# Mutating a nanobody against the ribonuclease P protein component

The target is the ribonuclease P protein component from Flavobacteriaceae.

Target sequence: MKLTYNKTEKLKSKKEIEALFLKGKSVSAWPLRLVYLKNEKTNKVGVSVSKRNFKLAVDRIRIKRLLREAYRLNKTFLKDNNIEGFSFMILYNNKEMPDFNLINSKVKTLFTKFNDQNSKVKE

Starting nanobody, numbered sequentially rather than by an antibody scheme: QLQLVESGGGLVQAGGSMRLSCAASGFISKYLMGWHRQAPGKQRELVAKILGTITYYDDSVKGRFTISRDNTKNTVYLQMNSLKVEDTAVYYCAAFLVEPGDFDDYWGQGTQVTVSS

Structure prediction before any mutation:
């Protein structure tokens, strides 16, 4: 199975990001947070790192690569649970440099919490 | 660095009203400003947000709470009406600036709101 993160699934538009943070909901799995909003298109995922906690761009780039790798390895969860048409932003909000195992574990937790919040059976 | 200080919390009876204020140490016009709350033993949850003139409310407070901002005073307000016991929490002011790939967030220390029956 080819687990990719291509241009069409990247969330980069300033307007879409603003709408996501204004109208979006969130779930948390410290040190990560997932912000999400229905967009009526395809799934789009962005990653973001606190500039306040990491002043050096090289450190932020390293963390973003870990976040993107964890997304790629776990994106099948979205397909398997029929999750389509959402904008997502994965935020890293700790001061400490993470390792991949931490990031990967917490991305799994975020997706599970998202699914639980968005898979309600309403009568 | 933006500093946020909440005020206006305290004890109020159910059905009552209270207004919270959040004073910022700098210009807030470009920030997504918000109020969050945390009840004992629970996770912090969104209450309300404002960006420019556009507002958003959690369903649990819609119709009862109003967020507003005064950019000339660098202050954000939360007017809370028809308060319920379940509104009891520490209320935090937040400021959020998000760009592709990076973000900044700033949080106040919180102000306690206690709603008694």
């Amino acid at each position: 199975m080819k687990l990719t993160y291509n241009k069409t699934e990247k969330l980069k538009s300033k307007k879409e990001i603003e709408a996501l943070f204004l109208k979006g909901k969130s779930v948390s799995a410290w040190p990560l947070r997932l912000v999400y909003l229905k967009n009526e298109k395809t799934n789009k995922v962005g990653v973001s790192v606190s500039k306040r906690n990491f002043k050096l761009a090289v450190d932020r780039i390293r963390i973003k690569r870990l976040l993107r790798e964890a997304y790629r390895l776990n994106k099948t969860f979205l397909k398997d649970n029929n999750i389509e048409g959402f904008s997502f932003m994965i935020l890293y909000n700790n001061k400490e440099m993470p390792d991949f195992n931490l990031i990967n574990s917490k991305v799994k937790t975020l997706f599970t919490k998202f699914n639980d919040q968005n898979s309600k059976v309403k009568e | 660095q933006l500093q946020l200080v909440e005020s206006g919390g305290g004890l109020v009876q159910a059905g009552g009203s209270m207004r919270l204020s959040c004073a910022a140490s700098g210009f807030i016009s470009k920030y997504l400003m918000g109020w969050h709350r945390q009840a004992p033993g629970k996770q912090r949850e969104l209450v309300a947000k404002i960006l420019g003139t556009i507002t958003y409310y959690d369903d649990s407070v819609k119709g009862r709470f109003t967020i507003s901002r005064d950019n000339t005073k660098n202050t954000v307000y939360l007017q809370m009406n028809s308060l319920k016991v379940e509104d009891t929490a520490v209320y935090y002011c937040a400021a959020f600036l998000v760009e592709p790939g990076d973000f900044d967030d700033y949080w106040g220390q919180g102000t306690q709101v206690t709603v008694s029956s």

All structures and binding effects here are computed predictions, not bench measurements.

## Step 1: Y56N

Against the starting design, Y56N likely wins on binding. In the binder's CDR2, Y56 lies against target helix residues L22 and K23. Asparagine trades that ring contact for a hydrogen bond to the L22 backbone, which may be the better deal in this background. The variant becomes the reference, meaning the best design so far, on which the next mutation is made.

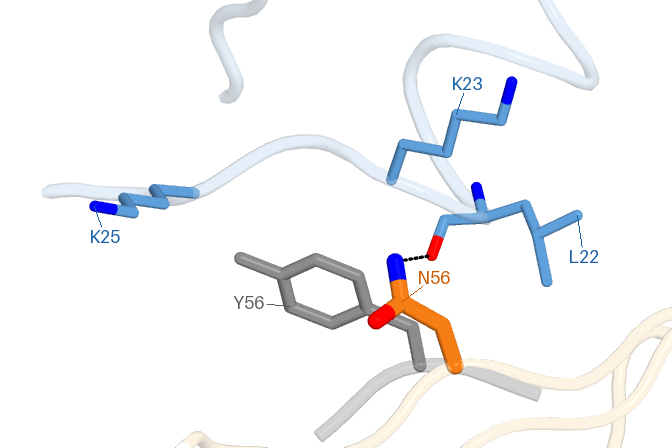
Y56N beside target L22, K23 and K25, with the old side chain gray, the new one orange and target residues blue. Here and below, any dashes link polar atoms that lie close in one sampled model; a bond that most other predictions lack is treated as absent in the text.

## Step 2: L32V

Under L32V, the predicted affinity does not move appreciably. L32 in CDR1 rests on target F21 and L22, which the shorter valine only grazes. Close packing from this position apparently adds little. The reference keeps L32.

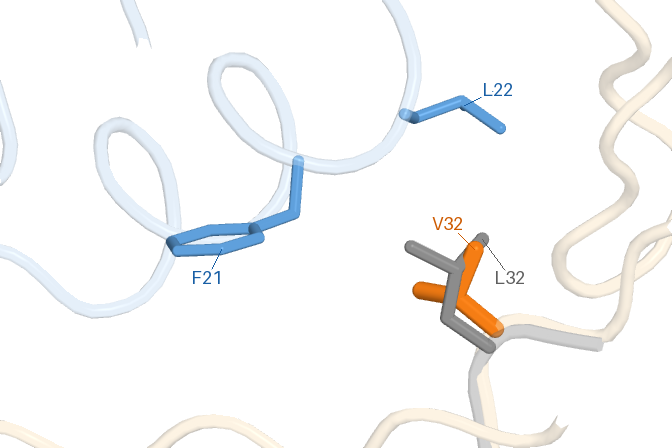
L32V next to target F21 and L22.

## Step 3: V98Y

The V98Y variant's modelled grip on the target is tighter than before. V98 in CDR3 touches target I17 and F21. Tyrosine keeps both and reaches M89 on a strand, so the gain plausibly comes from covering more of this hydrophobic patch. Nearby, the binder's G101 backbone picks up a hydrogen bond to target K64, while binder D102 slips off target K51. Y98 is carried forward.

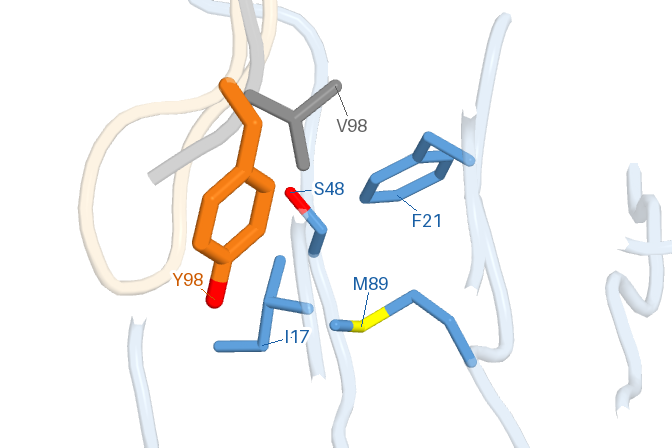
V98Y among target I17, F21, S48 and M89.

## Step 4: L51F, Y98V, F103W and Y106I

Against the reference, the combination of L51F, Y98V, F103W and Y106I likely loses on binding by a wide margin. In CDR2, F51 adds target L22 to the existing E18 contact, and in CDR3, W103 keeps the partners phenylalanine had. However, V98 gives up target M89, and I106 lets go of target R52. The salt bridge from binder E99 to target K51 also goes, as does the hydrogen bond from binder D104 to the target R52 backbone.

Undoing step 3 probably contributes, but the effects cannot be separated. None of these mutations is kept.

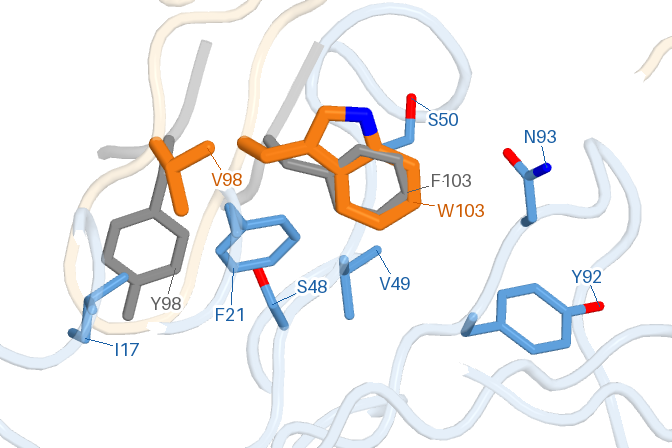
F103W and Y98V with target I17, F21, S48, V49, S50, Y92 and N93.

## Step 5: F103A

Under F103A, the computed affinity moves sharply downward. F103 does two jobs in CDR3: its backbone hydrogen-bonds to the backbones of target V49 and K51, and its ring sits against target S48, V49, S50, L91, Y92 and N93. Alanine keeps the backbone pairing but loses the packing and a hydrogen bond to S48.

Other binder residues are affected too, with F96 leaving target F21 and Y98 leaving target M89. The ring seems to anchor the loop in a way that backbone pairing alone cannot. F103 stays.

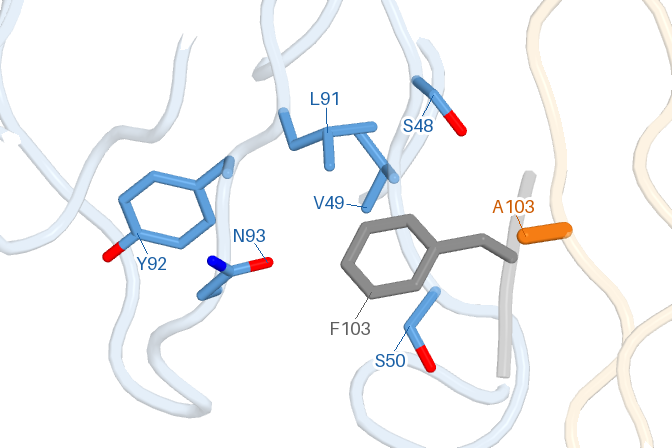
F103A against target S48, V49, S50, L91, Y92 and N93.

## Step 6: D104Y

The D104Y variant's predicted grip is about as tight as before. D104 in CDR3 hydrogen-bonds to the backbone of target R52, whereas tyrosine lies along target K51 and R52. Long basic side chains offer a ring a reasonable surface, so this looks like an even trade. The reference retains D104.

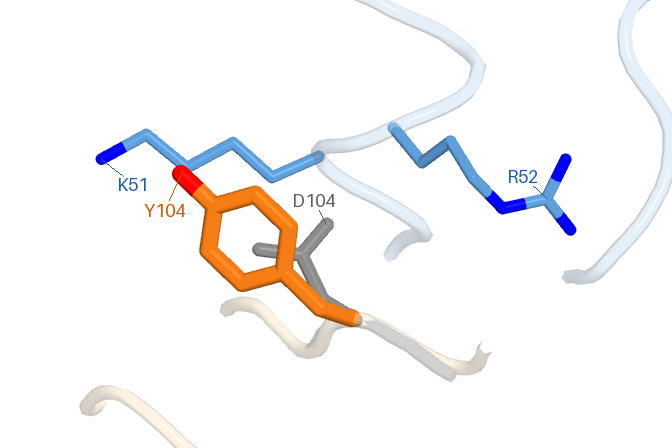
D104Y near target K51 and R52.

## Step 7: G52R

Against the reference, G52R likely wins on predicted binding. The binder's G52 in CDR2 has no lasting contact with the target, but arginine reaches target E18 on the helix and forms a salt bridge. No other contact changes, so the new charge pair is the simplest explanation. G52R joins the reference.

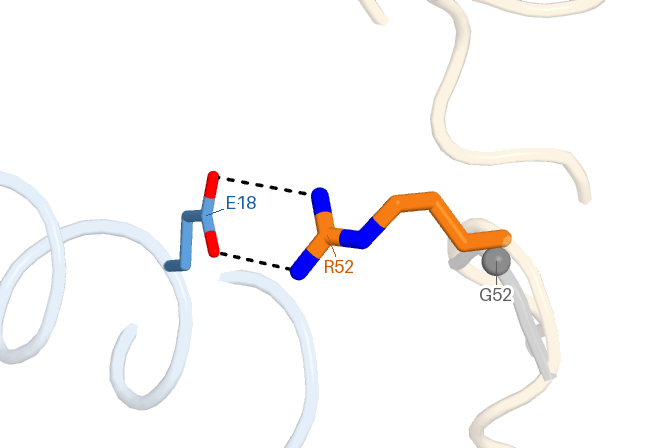
G52R with target E18.

## Step 8: N56Y

Under N56Y, the expected affinity stays about level. Binder N56 now both touches target L22 and hydrogen-bonds to its backbone, and the restored tyrosine packs against L22 and K23 instead. Asparagine's advantage from step 1 does not show here, which suggests that it depends on the rest of the binder. N56 remains in the reference.

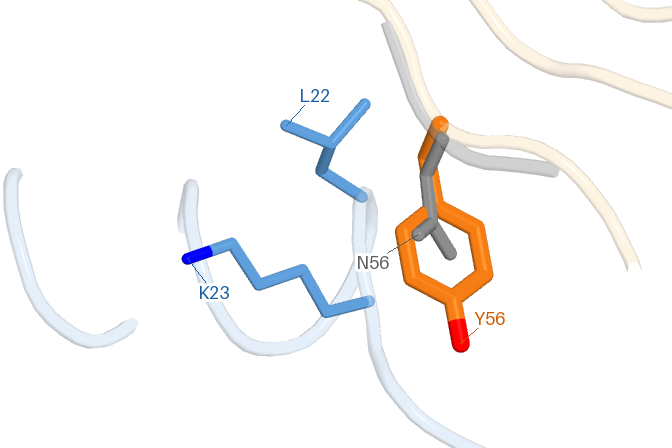
N56Y beside target L22 and K23.

## Step 9: E99D

The E99D variant's computed grip is no tighter or looser than before. Either acid at this CDR3 position forms a salt bridge with target K51, so the shorter chain appears to cost nothing. Binder D102 also settles against K51, without evident benefit. The reference keeps E99.

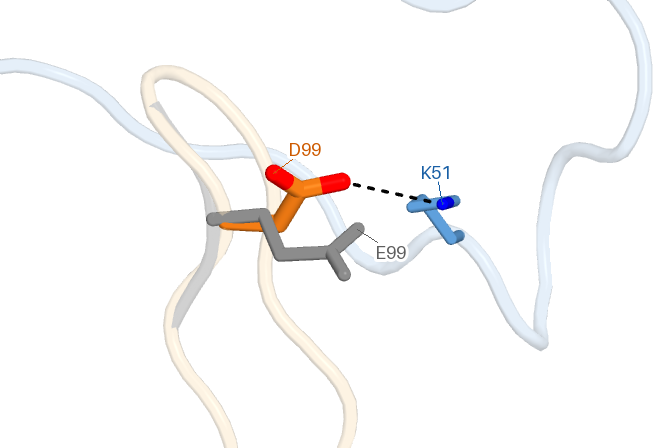
E99D with target K51.

## Step 10: I54A, N56Y, D104E and D105E

Against the reference, I54A, N56Y, D104E and D105E together likely win on binding. In CDR2, A54 gives up most of isoleucine's contact with target L22, while Y56 swaps the hydrogen bond to that residue's backbone for ring packing on L22 and K23. In CDR3, E104 loses aspartate's hold on target R52 and only brushes K51. E105 keeps its backbone hydrogen bond to target R52 and adds a salt bridge to target R33.

Glutamate's longer reach toward R33 is an attractive explanation, but no variant isolates it. All four mutations are carried forward.

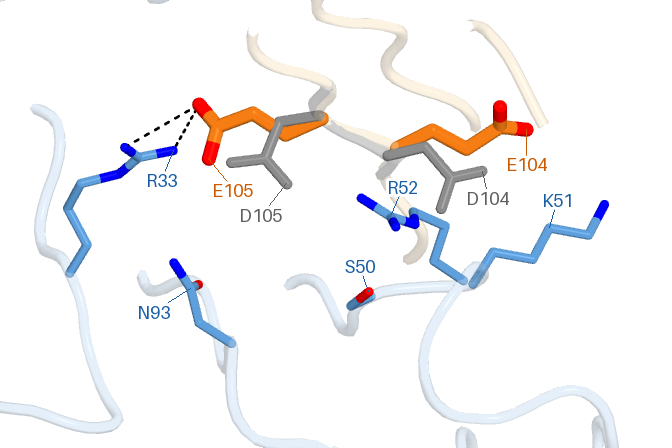
D105E and D104E with target R33, S50, K51, R52 and N93.

## Step 11: M33V

Under M33V, the modelled affinity is essentially unchanged. Neither methionine nor valine at this CDR1 position makes a stable contact with the target, which fits the neutral result. The binder keeps M33.

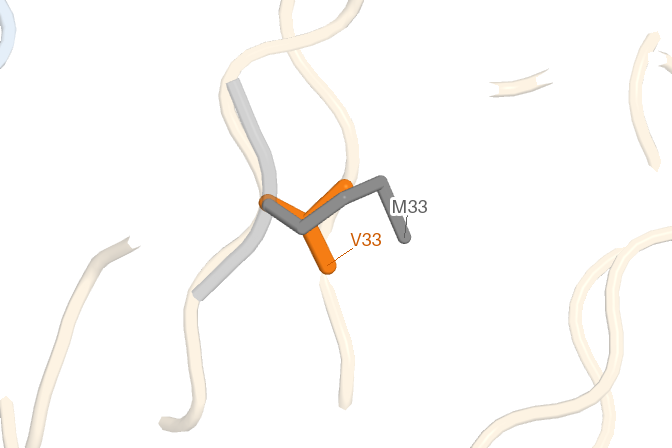
M33V, with no target residue close enough to be drawn.

## Step 12: K49F, Y98F, E99D and F103M

With K49F, Y98F, E99D and F103M, the predicted grip is far looser than before. The variant has no reliable modelled placement on the target, so its contacts cannot explain the result.

In the reference, binder K49 hydrogen-bonds to the target F21 backbone, which a phenylalanine side chain cannot do. The set also removes the binder's F103 ring and Y98 hydroxyl. Only E99D has been tried alone, and it is neutral in step 9, so suspicion falls on the others. The reference stands.

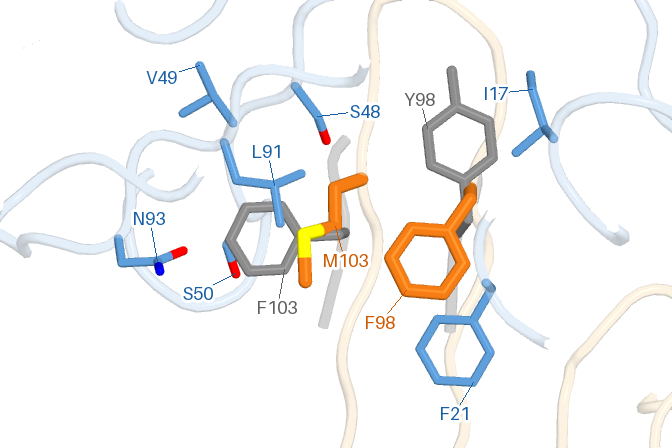
F103M and Y98F with target I17, F21, S48, V49, S50, L91 and N93.

## Step 13: Y56Q

Against the reference, Y56Q likely loses on binding. Glutamine only skims target L22 and K23, offering neither tyrosine's packing nor asparagine's hydrogen bond. Across the interface, binder F96 loses target F21, and Y98 loses target I17 and M89. Binder K49 and P100 gain contacts, but apparently too little to compensate. Position 56 seems to need a definite hold on the helix, and Y56 stays.

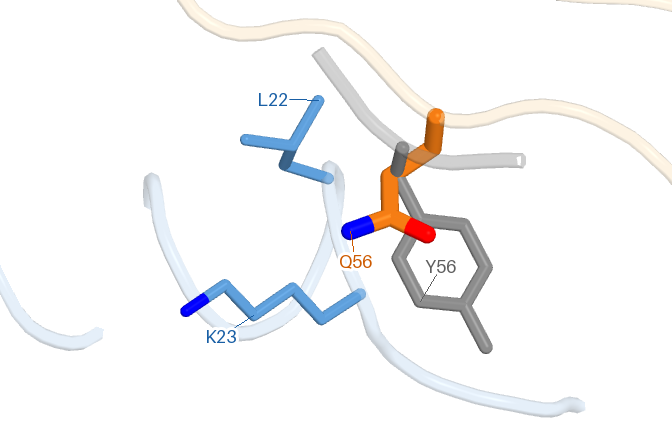
Y56Q beside target L22 and K23.

## Step 14: K49Q

Under K49Q, the predicted affinity moves downward. The local contacts do not explain this: glutamine at this CDR2 position keeps lysine's hydrogen bond to the target F21 backbone and its packing with L22, and even adds a bond to the L22 backbone. The cost may be indirect, since binder F96 again leaves target F21 and Y98 leaves target I17 and M89. K49 is retained.

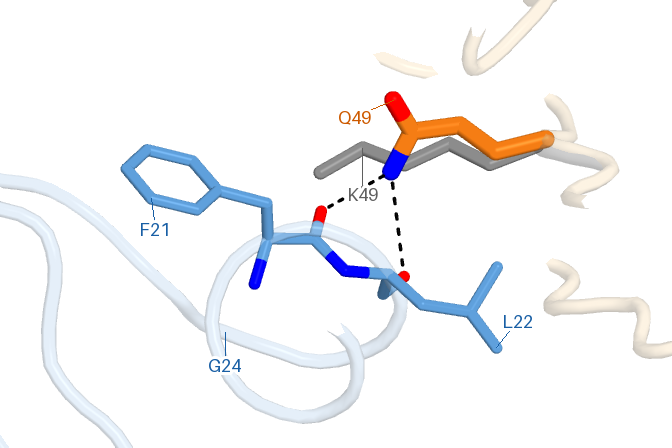
K49Q near target F21, L22 and G24.

## Step 15: P100D

The P100D variant's modelled grip is tighter than before. Both proline and aspartate make only glancing contact with target K64, so no direct interaction accounts for it. Elsewhere in CDR3, Y98 gains packing with target S48 and the G101 backbone bonds to K64, while E99 loses its salt bridge to target K51 and D102 its backbone bond to S48.

Removing proline may let the loop settle differently, or an acid may suit these basic surroundings. D100 enters the reference.

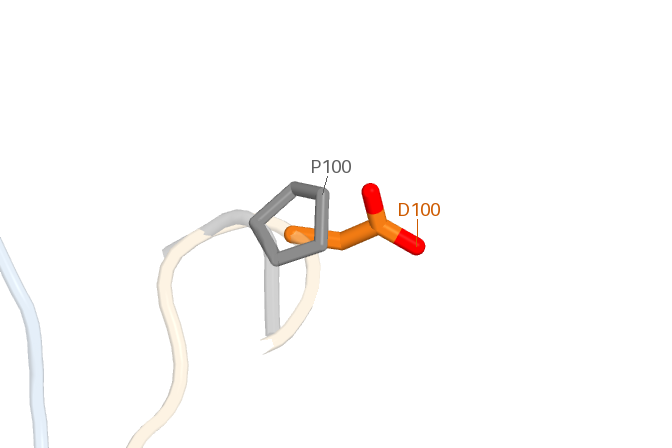
P100D, with no target residue near enough to be drawn.

## Step 16: F103R

Against the reference, F103R likely loses on binding. Arginine preserves the backbone pairing with target V49 and K51 and still lies against V49, S50 and L91. At target S48, Y92 and N93, it replaces ring packing with hydrogen bonds. Meanwhile, binder F96 leaves target L91, and G101 loses its bonds to target S48 and K64.

Burying a charged group means stripping water from it, and the new hydrogen bonds may not repay that cost. The reference keeps F103.

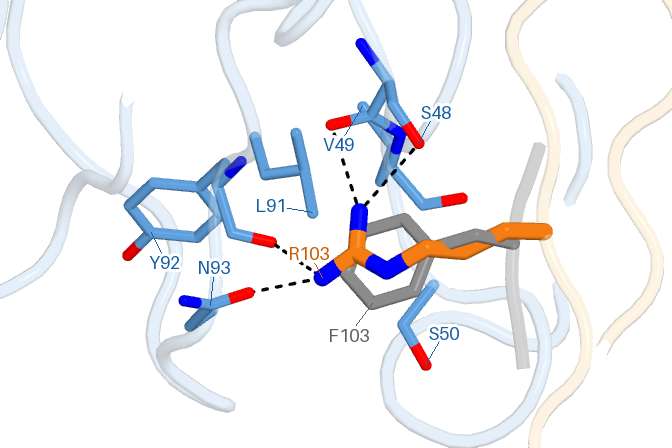
F103R against target S48, V49, S50, L91, Y92 and N93.

## Step 17: I50L, Y56R, F96W and Y98R

Under I50L, Y56R, F96W and Y98R, the computed affinity moves steeply downward. The binder shifts on the target. In CDR2, L50 loses a faint contact with target L22, while R56 still meets L22 and K23. In CDR3, W96 keeps target F21 but loses L91, and R98 holds only target I17, giving up F21, S48 and M89. The binder's G101 backbone also loses its bonds to target S48, V49 and K64.

A new salt bridge from binder D100 to target K51 does not rescue the variant. Putting a charge on the hydrophobic patch is a plausible cause, though it is not tested alone. The set is dropped.

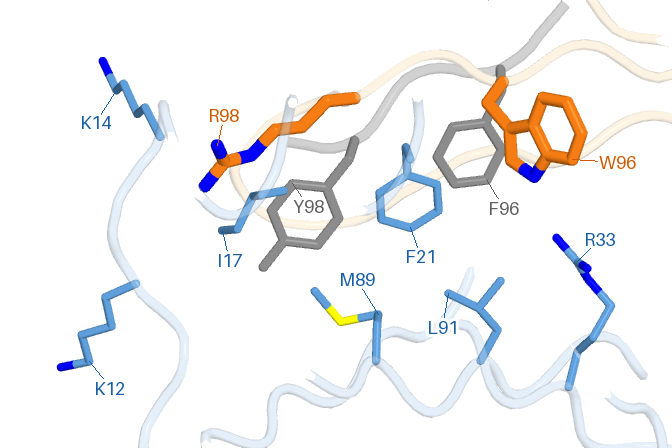
Y98R and F96W with target K12, K14, I17, F21, R33, M89 and L91.

## The best design and what the predictions favor

The best design overall is the reference from step 15. It differs from the start by G52R, I54A, V98Y, P100D, D104E and D105E, with position 56 back at tyrosine. It is predicted to bind far better than the start, and its interface is modelled with confidence.

Final sequence: QLQLVESGGGLVQAGGSMRLSCAASGFISKYLMGWHRQAPGKQRELVAKILRTATYYDDSVKGRFTISRDNTKNTVYLQMNSLKVEDTAVYYCAAFLYEDGDFEEYWGQGTQVTVSS

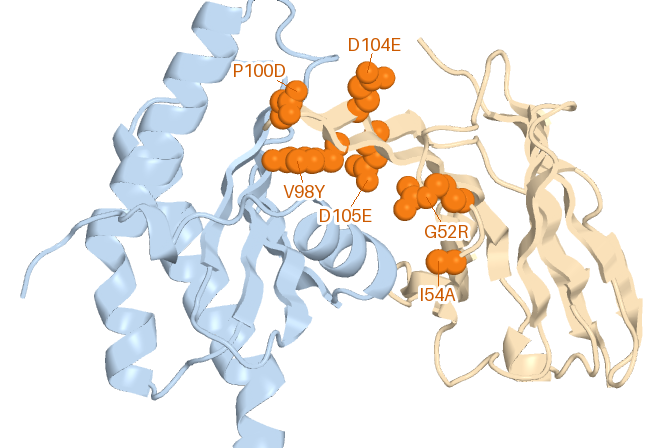
The whole final complex, with the target pale blue, the binder pale orange and side chains that differ from the start as orange spheres.

The predictions favor a CDR3 that brings aromatic rings to the target's strands and neighboring helix. Binder F103 covers target S48 to S50 and L91 to N93, Y98 spans target I17, F21 and M89, and F96 sits on target F21 and L91. The backbones of binder G101 and F103 pair with the target backbone around V49 and K51.

Around that core, they favor complementary charges. Binder R52 meets target E18, while binder D102 meets target R60 and K64, and E105 meets target R33, although only the arginine's benefit is isolated. Along the helix, the binder does best with lysine at 49 and tyrosine or asparagine at 56. Aspartate is preferred to proline at 100, and the single mutations tried at 32, 33, 99 and 104 make little difference.

The predictions argue against a small or charged residue at binder position 103, valine at 98 (and possibly arginine), and glutamine at 49 or 56. An added hydrogen bond or salt bridge is not expected to help when the same variant loses aromatic packing in the core.